Client: How does a binder grip a site where lysines and arginines surround exposed hydrophobic side chains? The target is regulatory protein RecX from Flavobacteriia.

Target sequence: MIKKTSFTIDEIKRKIEQYCVYQDRCHKEVEQKMKDYNLIPEAKEMILLSLMQNNFLNEERFAKSFARGKFRIKSWGKQRIVRELKFKDISAYNIKTALKEIDENEYIKTIYRITEKRNEVIKEPNFYKRKKKLIDFLMRKGFESELIYKTVNEVVC

Starting 86-residue minibinder: SAELQRLLQLRGEALFEGLTMDELQELAEFYVEARADYLSDDDDDDDDGDDDDDDDDDDEAEEEVDAEALKGFFRLLQRYKQRRQQ

Consultant: It has to balance charge pairing against burying nonpolar surface. Every structure and binding verdict here comes from computation, not experiment.

Client: Take E26D, Y31A and D50S. Binder Glu26 pairs with target Lys15 and hydrogen-bonds to Gln18; binder Tyr31 and Asp50 graze target Tyr22 and Lys123.

Consultant: The modelled interaction gets much weaker, with no reliable placement. Shorter side chains may lose reach or helix support. The start remains the baseline.

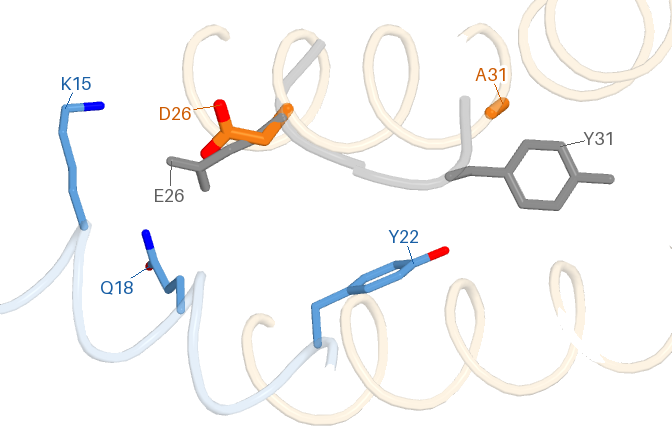
E26D and Y31A overlaid on the earlier pose by target Lys15, Gln18 and Tyr22 (old side chains gray, new orange, target blue). Only one of the repeated predictions is pictured each time, with dashes for its possible hydrogen bonds; the description keeps to bonds found in a majority of the models.

Client: Y38W, G49V and E64K? Binder Tyr38 and Glu64 touch target Ile73, Glu64 also pairs with Arg72, and Gly49 has no steady partner.

Consultant: The score is level, so the baseline stays. Trp38 covers target Gly69, Lys70, Ile73 and Lys74, and Val49 meets Arg118 and Val121. Lost salt bridges to target Arg72 and Lys70 may offset that packing.

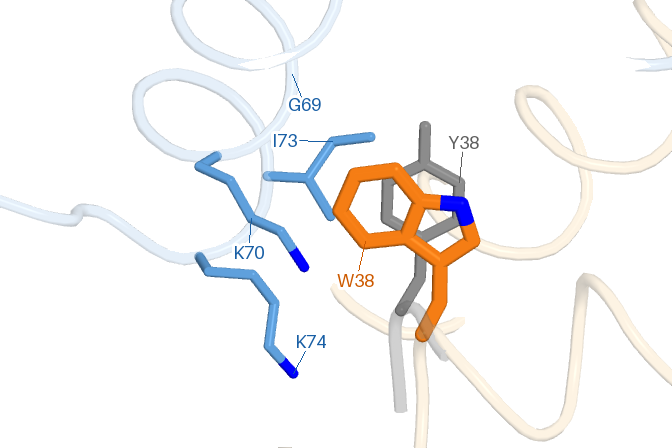
Y38W with target Gly69, Lys70, Ile73 and Lys74.

Client: D42I, V65I and L76R? Binder Leu76 rests against target Gln18, Val21 and Tyr22; the others skim Lys74 and Ile73.

Consultant: Far inferior by the score, without a convincing pose. Arginine probably suits that largely nonpolar patch poorly, though its effect isn't isolated.

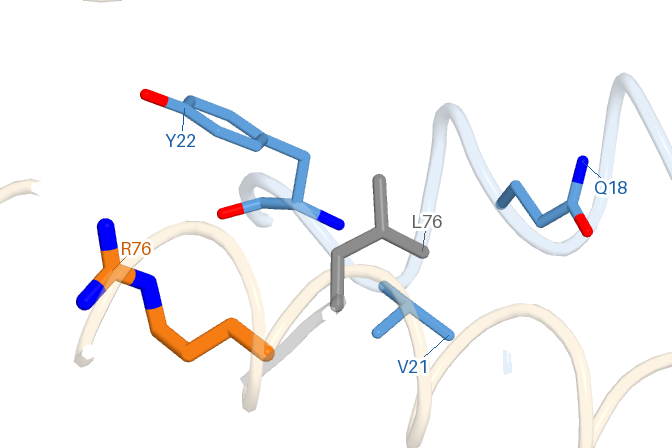
L76R overlaid by target Gln18, Val21 and Tyr22.

Client: Y31F, D37S and D43S? The binder's aspartates pair with target Lys70 and Arg80, while Tyr31 brushes Tyr22.

Consultant: Predicted binding weakens sharply, and placement becomes uncertain. Removing two acids from a basic surface's reach is a plausible cause.

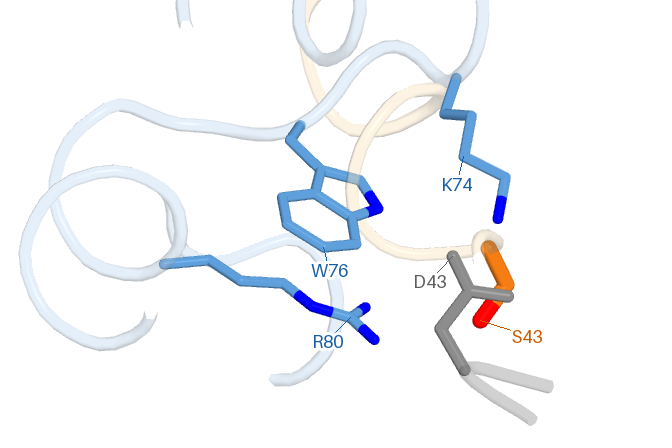
D43S overlaid by target Lys74, Trp76 and Arg80.

Client: F30L, A61E and R79F? Binder Phe30 contacts target Gln18, Tyr19 and Tyr22; Ala61 is free; Arg79 pairs with target Glu17 and lies on Val21 and Phe56.

Consultant: The modelled interaction gets stronger, making this the baseline. Leu30 keeps both tyrosines, Glu61 pairs with target Lys74, and Phe79 retains the nonpolar contacts. Binder Asp41 replaces Asp37 as target Lys70's partner. Charge pairing and hydrophobic fit may both contribute.

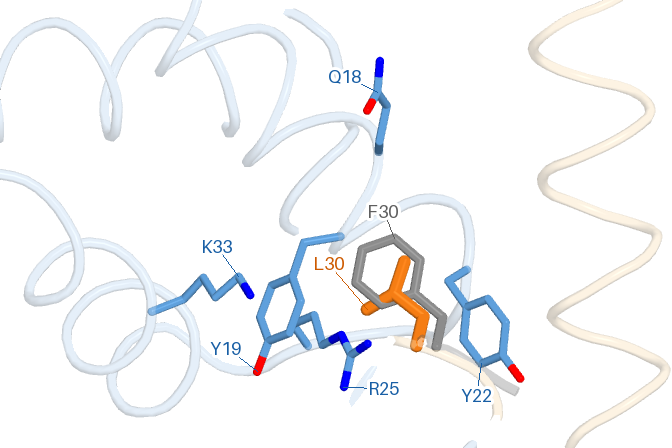
F30L with target Gln18, Tyr19, Tyr22, Arg25 and Lys33.

Client: A69L, K71D and R75F? Binder Ala69's backbone hydrogen-bonds to target Tyr22, Lys71 sits near target Arg72, and Arg75 bonds to the target backbone at Val21 and Tyr22.

Consultant: This design is far inferior by the score and lacks a dependable pose. Phenylalanine cannot supply arginine's hydrogen bonds, and Leu69 may crowd the site.

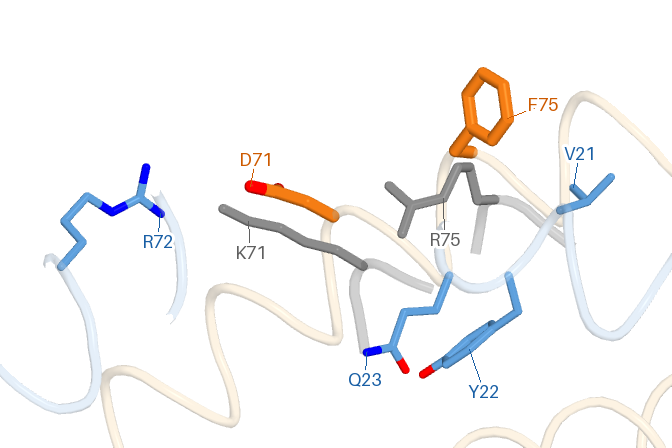
R75F and K71D with target Val21, Tyr22, Gln23 and Arg72.

Client: R35M, Y38W and D50S? Binder Arg35 is unpartnered, Tyr38 touches target Lys70, Ile73 and Lys74, and Asp50 pairs with target Lys133.

Consultant: Modelled strength hardly moves, so nothing is kept. Trp38 adds target Gly69, Met35 stays free and Ser50 loses the salt bridge, perhaps an even trade.

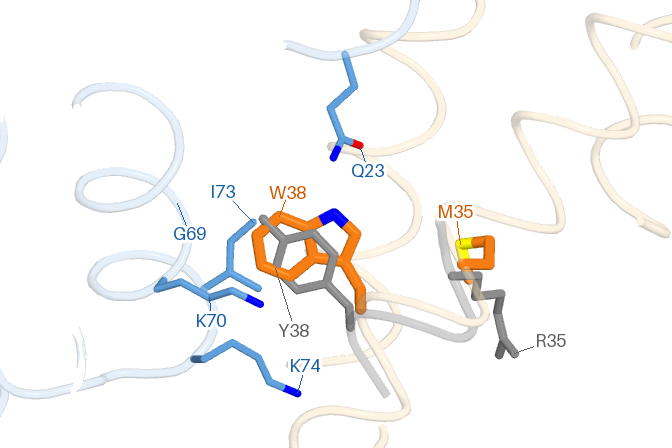
Y38W and R35M with target Gln23, Gly69, Lys70, Ile73 and Lys74.

Client: D42E, D53R and F73V? These binder residues only graze target Arg80, Lys123 and Tyr22, respectively.

Consultant: A tie by the score; the baseline holds. Glu42 loses contact, Arg53 nears target Arg118 and Val73 still grazes Tyr22, suggesting tolerant positions.

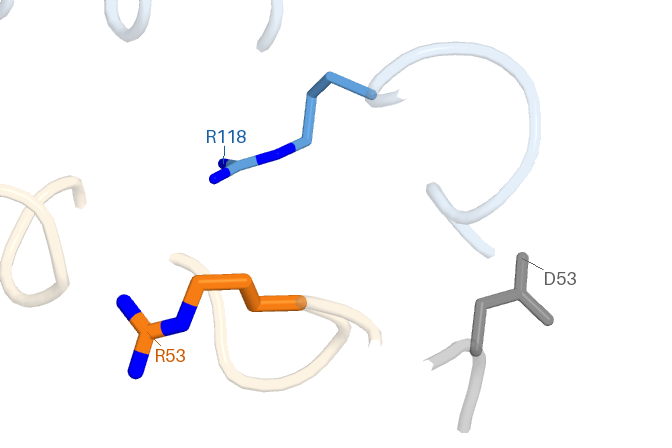
D53R by target Arg118, with the old binder overlaid on the new pose.

Client: E33D, D46N and K71R? Binder Glu33 skims target Tyr19, Asp46 skims Arg118 and Arg140, and Lys71 neighbours Arg72.

Consultant: Predicted strength is similar, and the baseline stays. Only Asn46 keeps a faint contact. Arg71 avoids target Arg72, but binder Glu68 loses its bridge there, possibly cancelling the relief.

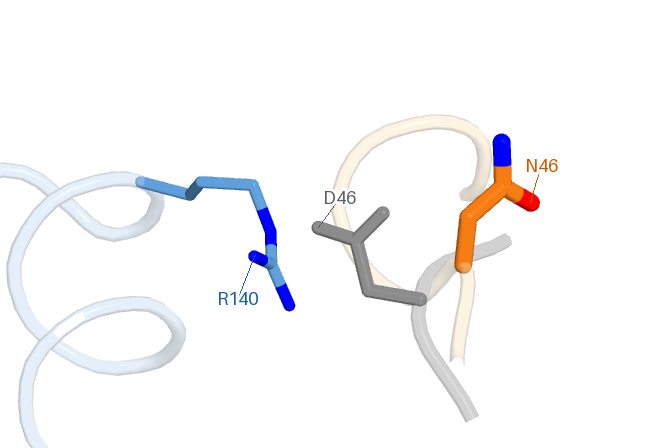
D46N with target Arg140.

Client: M21S, E26V and E60K? Binder Met21 is free, Glu26 now brushes target Lys15 and Gln18, and Glu60 pairs with target Lys117.

Consultant: They score about level and aren't kept. Val26 settles against target Gln18 and Lys60 loses the pairing, so neither acid appears essential.

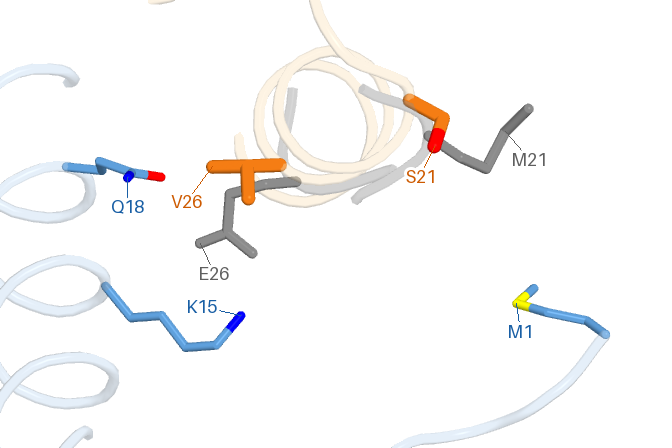
E26V and M21S with target Met1, Lys15 and Gln18.

Client: D53N, G72R and L76V? Binder Asp53 and Gly72 graze target Lys123 and Tyr22; Leu76 covers target Gln18, Val21 and Tyr22.

Consultant: The modelled interaction becomes far weaker, with no trustworthy pose. Valine may fall short of the patch, or arginine may not fit glycine's space.

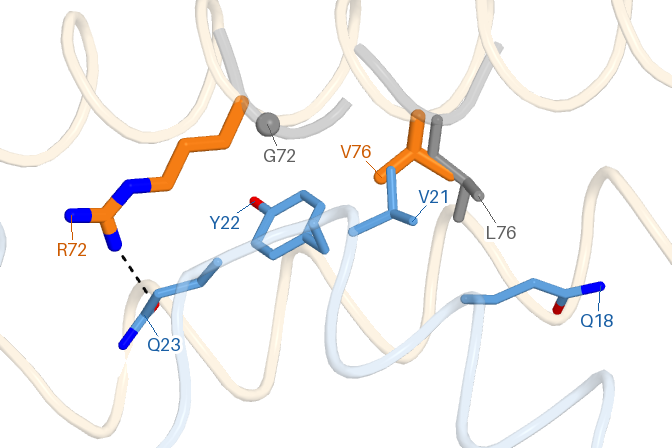
L76V and G72R with target Gln18, Val21, Tyr22 and Gln23.

Client: D41E, D43Q and L76A? Binder Asp41 meets target Lys70 and Trp76, Asp43 pairs with target Arg80 and Lys141, and Leu76 covers that same patch.

Consultant: By the score, greatly inferior. Glu41 keeps only its Lys70 bridge, Gln43 loses both partners, and Ala76 reaches only Tyr22. Lost charge and lost packing could each matter.

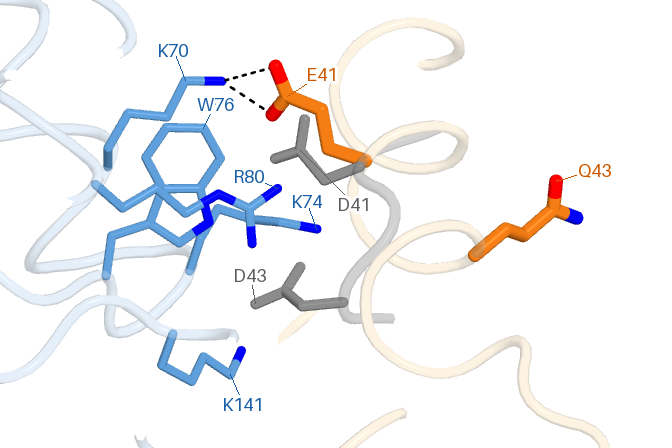
D41E and D43Q with target Lys70, Lys74, Trp76, Arg80 and Lys141.

Client: Y38A, K71H and G72S? Binder Tyr38 lies across target Lys70, Ile73 and Lys74; the others border Arg72 and Tyr22.

Consultant: Computed binding is much weaker and the pose unresolved. Alanine probably leaves the ring's surface uncovered, though replacing Gly72 could also hurt.

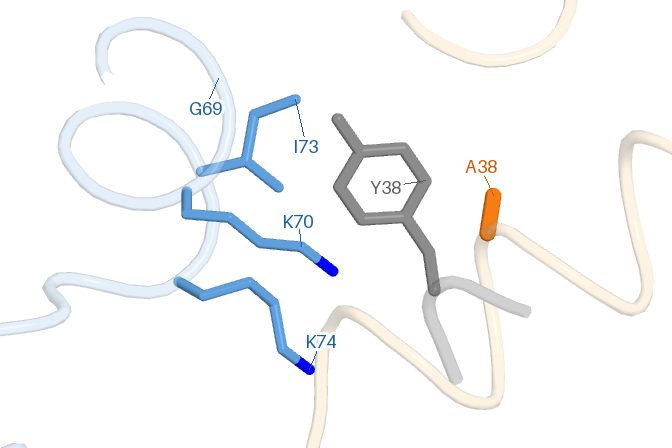
Y38A overlaid by target Gly69, Lys70, Ile73 and Lys74.

Client: E26D, D48N and K71V? Binder Glu26 brushes target Lys15 and Gln18, Asp48 pairs with Lys133, and Lys71 neighbours Arg72.

Consultant: The score barely shifts; the baseline stands. Asp26 bonds to target Lys15 and Gln18, while the other two lose contact. E26D's tolerance here casts suspicion on Y31A in the first design, since D50S is also tolerated elsewhere.

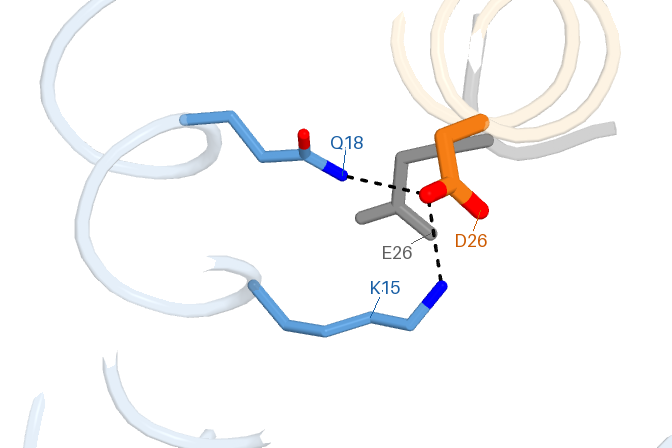
E26D with target Lys15 and Gln18.

Client: L30G, Y31P and E64G? Binder Leu30 contacts target Tyr19 and Tyr22, Tyr31 grazes Tyr22, and Glu64 skims Arg72 and Ile73.

Consultant: The modelled interaction weakens greatly, leaving no credible placement. Glycine and proline probably destabilize the binder's helices, besides removing packing.

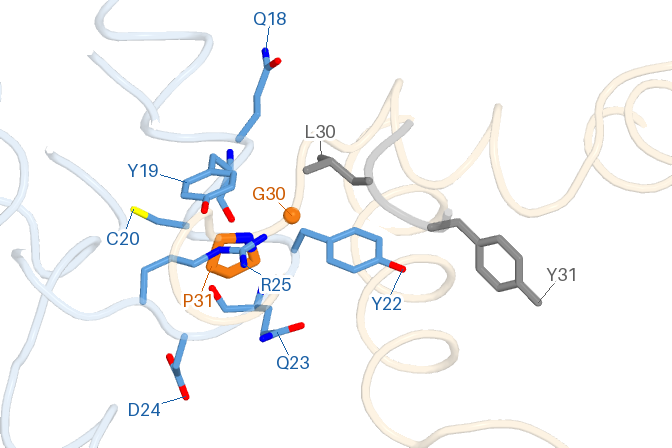
L30G and Y31P overlaid by target Gln18, Tyr19, Cys20, Tyr22, Gln23, Asp24 and Arg25.

Client: Y38W, D50S and Y80L? Binder Tyr38 touches target Lys70, Ile73 and Lys74, Asp50 pairs with Lys133, and Tyr80 contacts and hydrogen-bonds to Gln18.

Consultant: Superior by the score, this becomes the baseline. Trp38 adds target Gly69, Ser50 is unpartnered, and Leu80 touches target Gln18 without the hydrogen bond. Y38W and D50S only tie when accompanied by R35M, which points toward Y80L, although its contacts don't explain a gain.

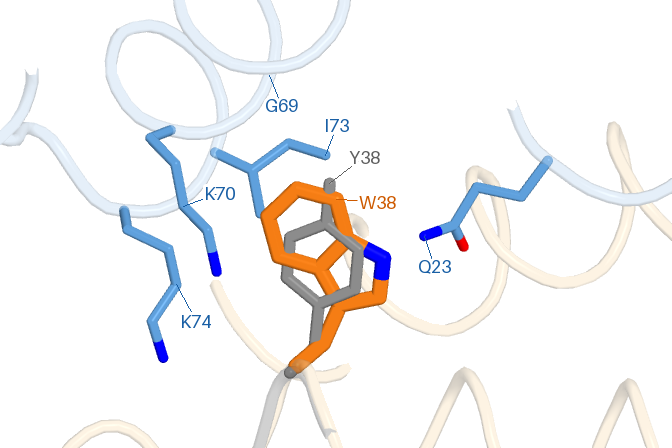
Y38W with target Gln23, Gly69, Lys70, Ile73 and Lys74.

Client: Which design is best overall?

Consultant: That one, carrying F30L, Y38W, D50S, A61E, R79F and Y80L, with a confidently predicted interface: SAELQRLLQLRGEALFEGLTMDELQELAELYVEARADWLSDDDDDDDDGSDDDDDDDDDEEEEEVDAEALKGFFRLLQFLKQRRQQ

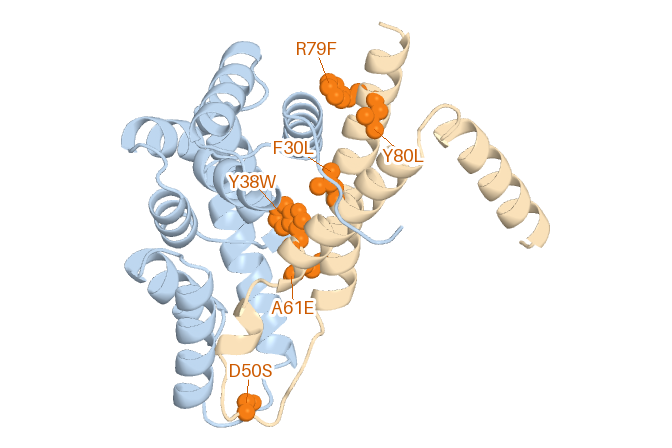
The final complex, with target pale blue, binder pale orange and changed side chains as orange spheres.

Client: What does RecX want from a binder?

Consultant: The predictions favor nonpolar helical residues, binder Leu30, Ala34, Leu76, Phe79 and Leu80, over target Gln18, Tyr19, Val21, Tyr22 and Phe56. They favor an aromatic at binder position 38 against target Ile73 and Lys74, and retaining Arg75 for hydrogen bonds to the target backbone. Around these, binder acids at 41, 43 and 61 complement target Lys70, Arg80 and Lys74.

Because the changes come in groups, the cautions are inferences: avoid shrinking or charging binder Leu76, neutralizing Asp43, enlarging Gly72, stripping the rings at 31 and 38, or putting helix breakers into the contact helices.